Mutations in a minibinder modelled against a CMP/dCMP-type deaminase domain

The site posed a mixed chemical problem: a strand offering backbone hydrogen bonds lay beside helices on which nonpolar and charged side chains sat close together. A binder had to cover the nonpolar patches while accommodating the charges around them. The target was a CMP/dCMP-type deaminase domain-containing protein, and the binder had 65 residues. All structures and outcomes here were computed, and none came from an assay.

Target sequence: MKFDSLFMEKAIEEGCNGVAADDGGPFGAVVVNKDGLVVTAHNMVLKTNDPTAHAEVTAIRFASKKLGRFDLSDCTLYTSCYPCPMCLGAILWAGIKNVYYAGTSIDAENAGFGDQIYHDFLKNPEKGTLTKLNKVEIDNRLKPFETWKVHDNKKLY

Starting binder: GRSRRRVIDGYDVEVYVNDDDRVYVFQRKANTTDPEIGLRVEVDEDPLGDEYVDYLRELVEEASQ

Folding the sequences together gives this model.
Amino acid sequence: MKFDSLFMEKAIEEGCNGVAADDGGPFGAVVVNKDGLVVTAHNMVLKTNDPTAHAEVTAIRFASKKLGRFDLSDCTLYTSCYPCPMCLGAILWAGIKNVYYAGTSIDAENAGFGDQIYHDFLKNPEKGTLTKLNKVEIDNRLKPFETWKVHDNKKLY
Amino acid sequence: GRSRRRVIDGYDVEVYVNDDDRVYVFQRKANTTDPEIGLRVEVDEDPLGDEYVDYLRELVEEASQ
């Protein structure tokens, strides 16, 4: 779908509304599908105590719920600011192929929401110190995958 | 774009006409910050006029389920 300034303006307004209500940081998002469904959302981290309740994640979850499906490949995302690594991952899992953003990660950093350290960590996680990924040896590690393989009603996503 | 906002049956409802004359109806439970839902609609008269109030009420009833 081509860029429509309506949806970016809605994303920006929604971010402002979230701040005014003390719901979370200054971030809004809009998901629009090709059939005309639109979802607007904002950061809800403070309201919910959910550290993953970013504007993009919230919009994706609500859009998936309204559409009754996990595949959002017919959708376009408008976000008020460049997505953090978590939100980029959510966008990819949703199958969203077109994203418009307005604010930059530098704008977010200037407001106290810098995420460059997360982007840098993800380039080489085994050498980073923000978190430690520890592989363990356990004999039944493949059992969840074997359960999946023999399941009669599986759906890939 | 052009828009008009009203409250219908406890929902904030906004009718918006974009630069390509496509019409969207947005709705959110009044006095909340819940996610807002919009739908593209086809209208054959002035989309910002009062003649669509019964249609908007039907959309709100459907969204409240």

Each candidate was made from, and compared with, the best design so far, called the working design. Mutations always refer to the binder.

(1) G38M replaced a glycine in the binder's fourth strand whose backbone hydrogen-bonded to that of target V38. The predicted verdict was a severely impaired binder. No reliable pose emerged, possibly because the paired strands left no room for a methionine side chain.

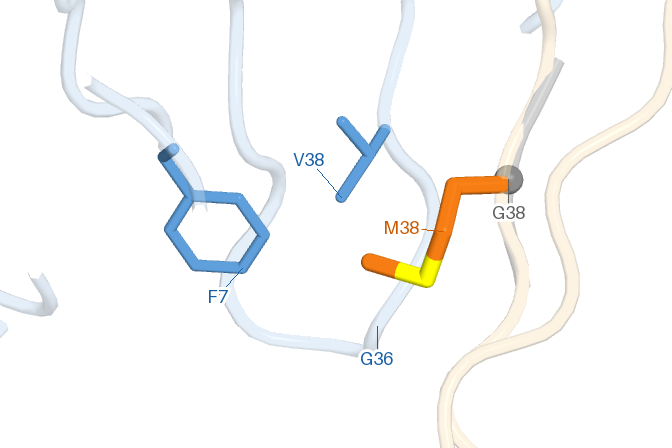
G38M near target F7, G36 and V38, with the old side chain gray, the new one orange and target residues blue. In every panel, a dashed line is a polar contact in that particular model; the text follows the consensus of the predictions, so the two can differ.

(2) G38Q put a polar side chain on the same glycine, the backbone partner of target V38. With this mutation, predicted binding fell steeply. Again the binder could not be placed with confidence. Since polar and nonpolar replacements fared alike, size was the likelier cause.

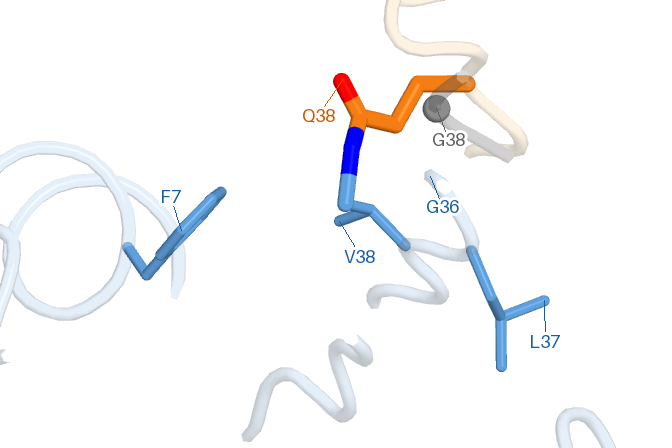
G38Q with target F7, G36, L37 and V38.

(3) I37R changed the neighboring isoleucine, which lay against target helix residues F62 and K66. In the prediction, this candidate fell far short of the working design. The pose shifted, leaving the arginine only grazing target E14 and N17. Binder Y16 found new contacts, but others disappeared, including the salt bridge from binder E36 to target K10. A charged group probably could not replace the nonpolar contact with F62.

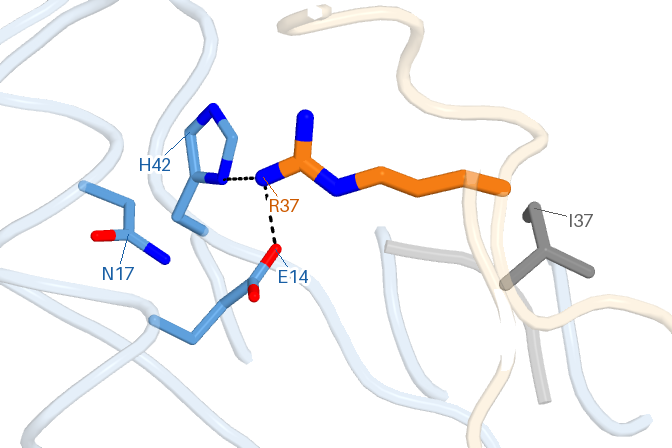
I37R with target E14, N17 and H42, the old binder laid onto the new pose.

(4) E14D shortened a glutamate in the second strand that formed a salt bridge with target K10. By the model's reckoning, the candidate bound about as well as the working design, which was retained. The aspartate hardly reached K10, while binder Y16 and N18 picked up nearby contacts. The bridge was apparently dispensable, or its loss was offset.

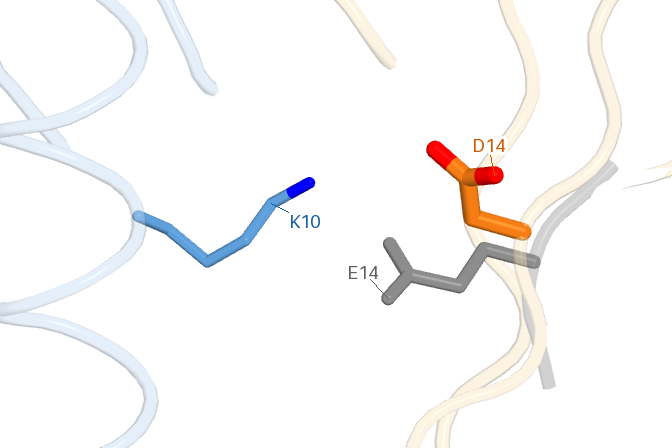
E14D with target K10.

(5) I37D placed an acid where isoleucine had rested on target F62 and K66. The computed verdict was a greatly weakened binder. No dependable pose was found, despite the possibility of pairing with K66. Both charges had now fared badly here, suggesting a need for nonpolar packing.

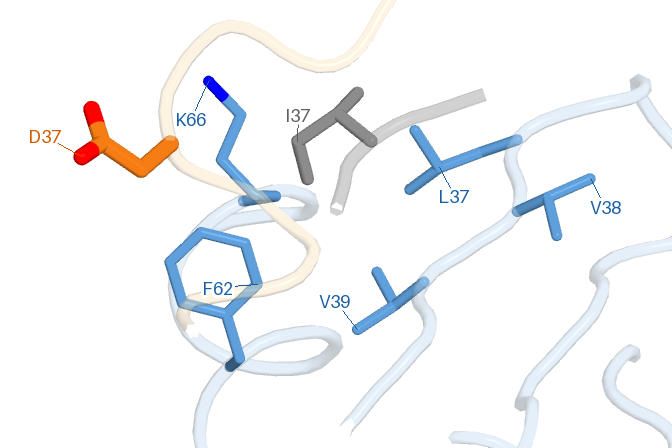
I37D laid onto the earlier design's pose, with target L37, V38, V39, F62 and K66.

(6) Q27F altered a third-strand glutamine that had no steady contact with the target. When it was applied, predicted binding went up, and the candidate became the working design. The phenylalanine made no lasting target contact either. Elsewhere, binder N18 gained packing on target L6, binder E14 approached the like-charged target E13, and binder E36 and L39 lost some contacts. These changes did not explain the gain, although a better-packed binder fold was one possibility.

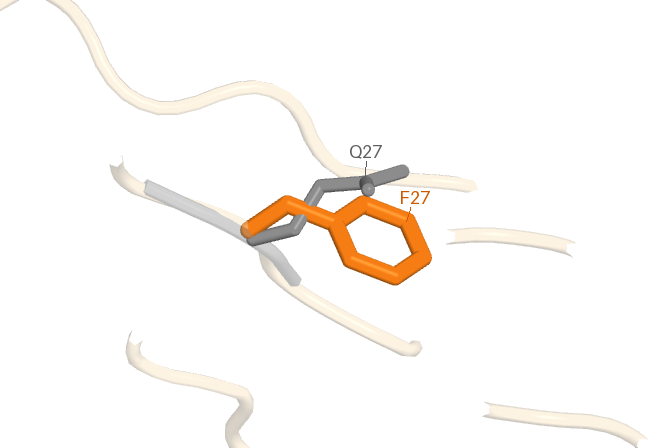
Q27F, with no target residue close enough to be drawn.

(7) I37R was tried again, now alongside Q27F, where the isoleucine leaned on target F62. Its predicted standing was far below the working design. This time no trustworthy pose was obtained, consistent with a poor match between a charge and the aromatic ring in either background.

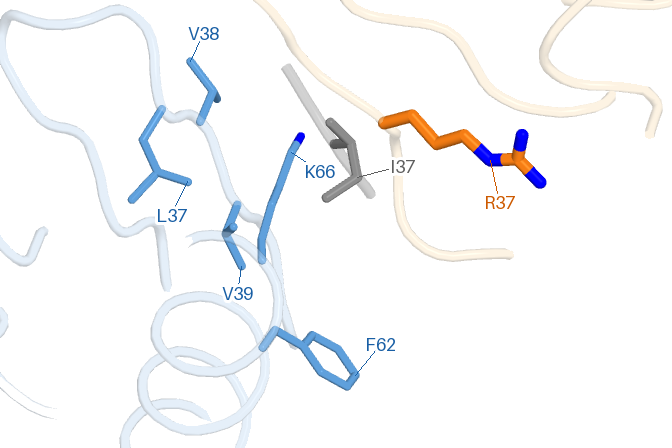
I37R with target L37, V38, V39, F62 and K66.

(8) D20N removed the charge from a loop aspartate that formed a salt bridge with target K2. The model judged the candidate about as good a binder as the working design, and it was not adopted. The asparagine held no steady target contact. The bridge probably contributed little, as is common for ion pairs exposed to water.

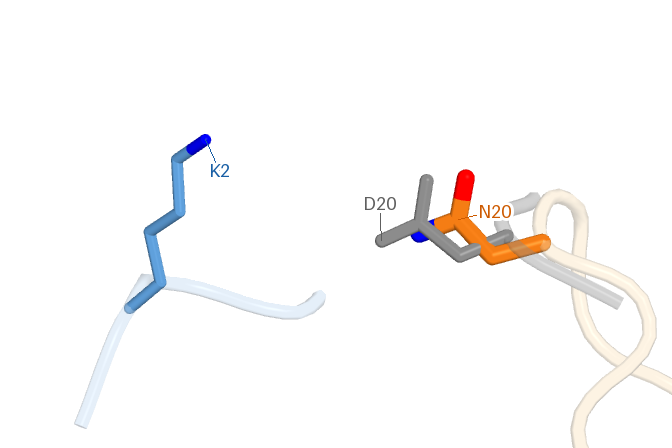
D20N with target K2.

(9) T33N replaced a loop threonine that hydrogen-bonded to target D23 and K47 and packed against H42. The verdict, as predicted, was an impaired binder. Asparagine kept the H42 contact but lost both hydrogen bonds, and binder R5 moved near the like-charged target K10. The longer amide probably could not take up the position of the hydroxyl.

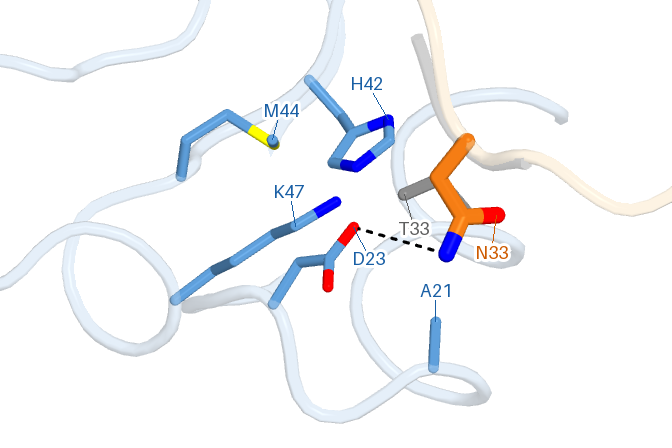
T33N with target A21, D23, H42, M44 and K47.

(10) F26L exchanged a third-strand phenylalanine that covered target K10 and V38. With leucine in its place, expected binding went down. The new side chain only brushed target K10, V38 and T40, and like charges drew together elsewhere. Leucine was still nonpolar, but seemingly lacked the reach and broad face of the ring.

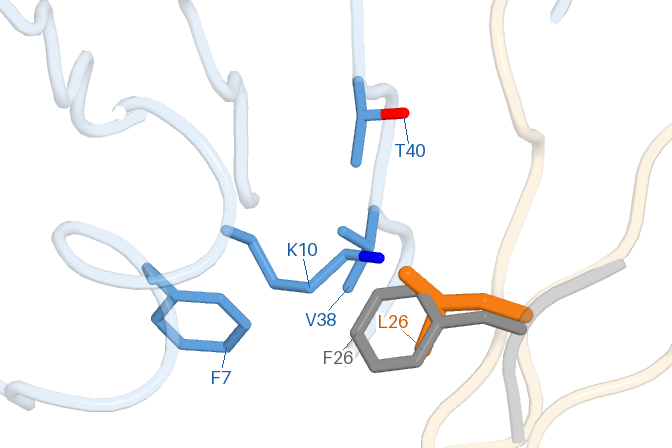
F26L with target F7, K10, V38 and T40.

(11) L39P changed a fourth-strand leucine in only slight contact with target G36 and L37. The candidate was predicted to underperform the working design by a wide margin. It had no well-defined pose. Proline lacks an amide hydrogen and restricts the backbone, so it probably distorted the strand that paired with the target.

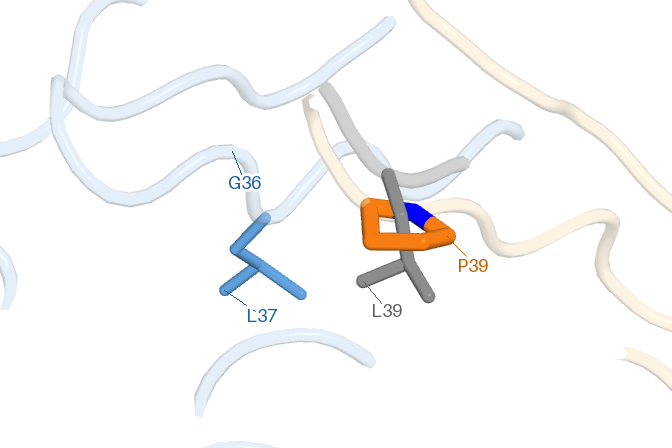
L39P with target G36 and L37.

(12) Y16A cut back a second-strand tyrosine that lay on target L6 and K10. By the model's estimate, the candidate was a stronger binder, and it became the working design, carrying Q27F with it. Alanine still touched L6, while binder D19 gained packing and a backbone hydrogen bond with target D4, despite their like charges. Removing the ring may have let the adjacent loop settle closer to the target.

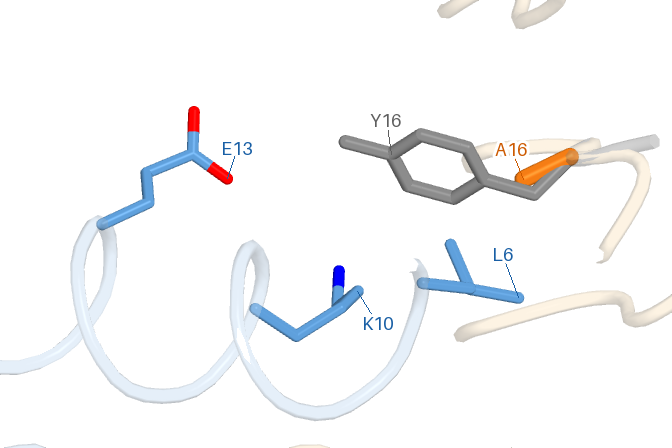
Y16A with target L6, K10 and E13.

(13) T33S removed a methyl group from the threonine that bonded to target D23 and K47 and touched H42. The computed verdict was an equivalent binder, so threonine stayed. Serine preserved the hydrogen bond to D23 and lay against target M44 and K47. Taken with T33N, this suggested that a short side chain bearing a hydroxyl was what mattered.

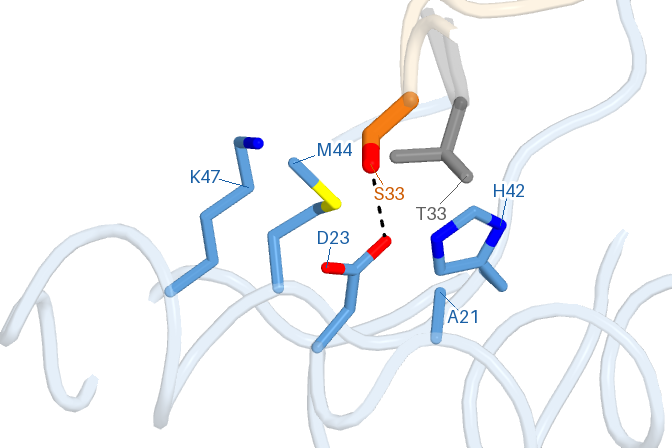
T33S with target A21, D23, H42, M44 and K47.

(14) E62R reversed the charge of a glutamate in the binder's helix that had no persistent target contact. Predicted binding stayed essentially flat, and the mutation was set aside. The arginine also remained clear of the target, which probably accounted for the indifference.

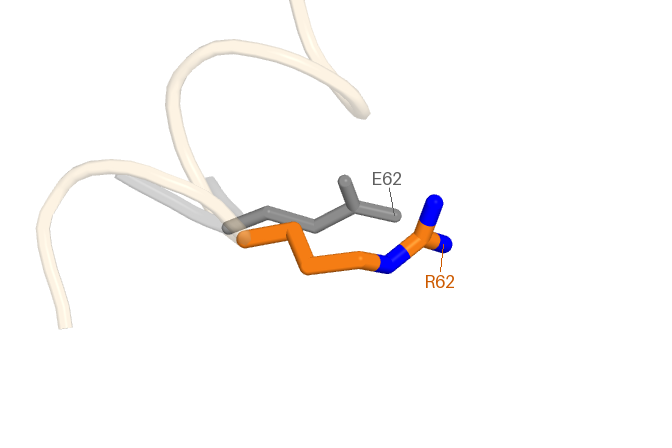
E62R, with no target residue near enough to be shown.

(15) E36I replaced a fourth-strand glutamate that made a salt bridge with target K10 and paired its backbone with target T40. In the prediction, the candidate roughly matched the working design and did not displace it. Isoleucine gave up the bridge, kept the backbone pairing and packed on T40. The new packing may have compensated for the lost charge.

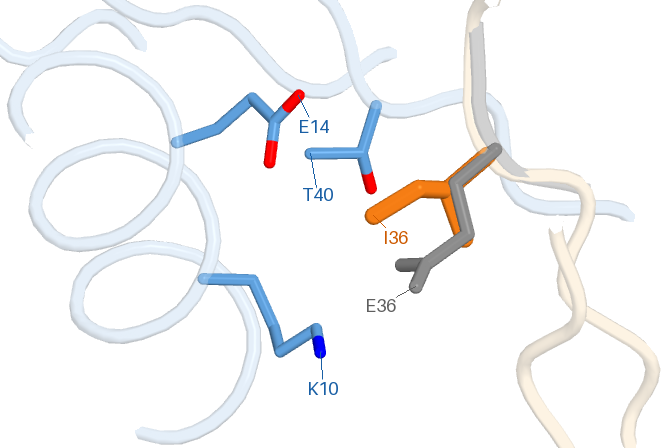
E36I with target K10, E14 and T40.

(16) L39Y enlarged the leucine that skimmed target G36 and L37. The model rated this candidate on a par with the working design, which remained in place. Tyrosine settled against L37, and binder E36 gained a hydrogen bond to target T40, without evident benefit. Set beside L39P, this implied that backbone geometry mattered more here than side-chain size.

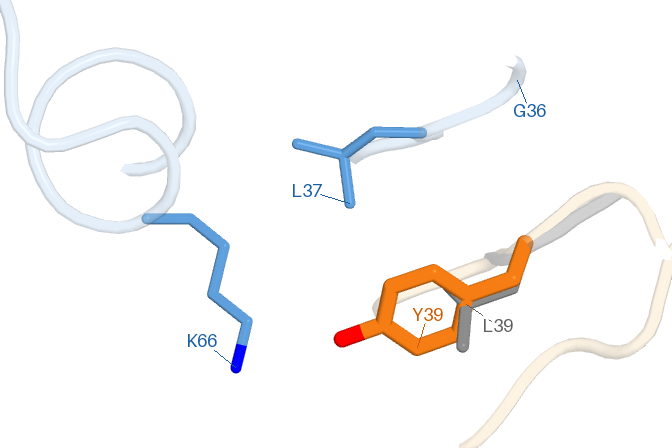
L39Y with target G36, L37 and K66.

(17) E36M put a flexible nonpolar side chain in place of the glutamate that engaged target K10 and the backbone of T40. The predicted verdict was a comparable binder, and glutamate was kept. Methionine maintained the backbone pairing and rested on T40, while binder P35 lost contact with target A41. As with isoleucine, the salt bridge appeared replaceable.

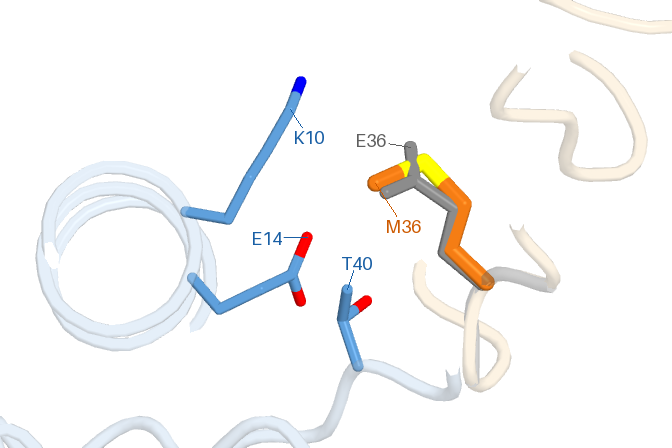
E36M with target K10, E14 and T40.

(18) E45V changed a loop glutamate that made no steady contact with the target. On applying it, predicted binding dropped sharply. Valine did not engage the target either, so the contacts offered no explanation. The branched side chain may have disturbed the binder's own loop.

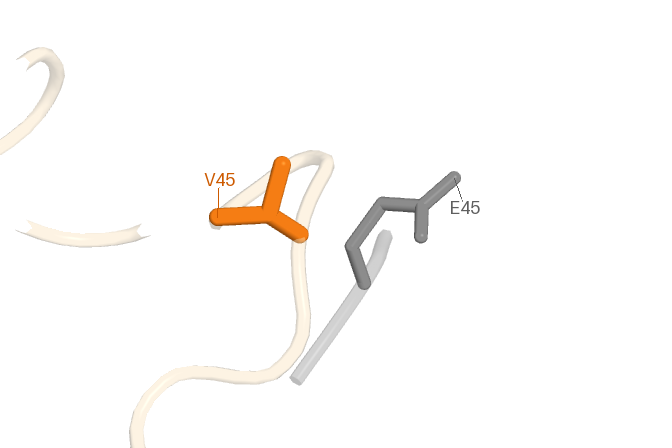
E45V, with no target residue within drawing range.

The best design overall was candidate 12, which carried Q27F+Y16A. It was predicted to bind far better than the starting design, and its interface was modelled with confidence.

Final binder: GRSRRRVIDGYDVEVAVNDDDRVYVFFRKANTTDPEIGLRVEVDEDPLGDEYVDYLRELVEEASQ

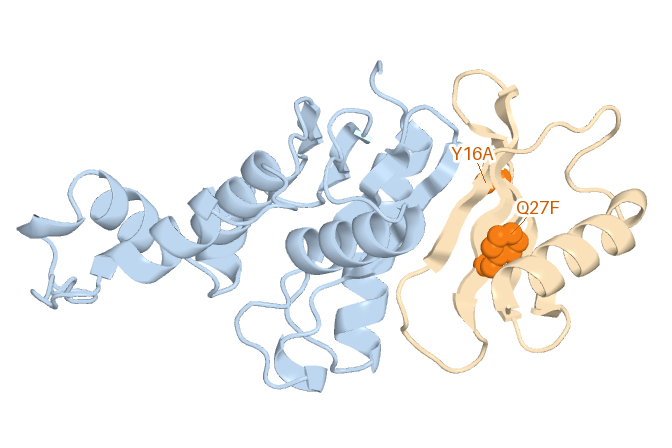
The whole final complex, with the target pale blue, the binder pale orange and side chains that differ from the start as orange spheres.

The predictions favored a binder that paired its fourth strand with the target's, joining binder E36, G38 and R40 to target T40, V38 and G36 through the backbone. Within that strand they favored glycine at 38 and nonpolar isoleucine at 37, facing target F62. Beside it, the aromatic ring at binder position 26 was preferred to leucine over target K10 and V38. Binder Y24 also covered target L6, F7 and V38, but was never varied. A small hydroxyl side chain suited binder position 33, near target D23, and alanine was preferred to tyrosine at 16, over target L6. Phenylalanine at binder position 27 helped, apparently indirectly.

The salt bridges from binder E14, D20 and E36 could each be given up with little predicted change, and binder positions 39 and 62 tolerated tyrosine and arginine, respectively. The changes to avoid, according to the predictions, were a bulky side chain at binder position 38, either charge at 37, proline at 39, asparagine at 33, leucine at 26 and valine at 45, even though that loop position made no steady contact with the target.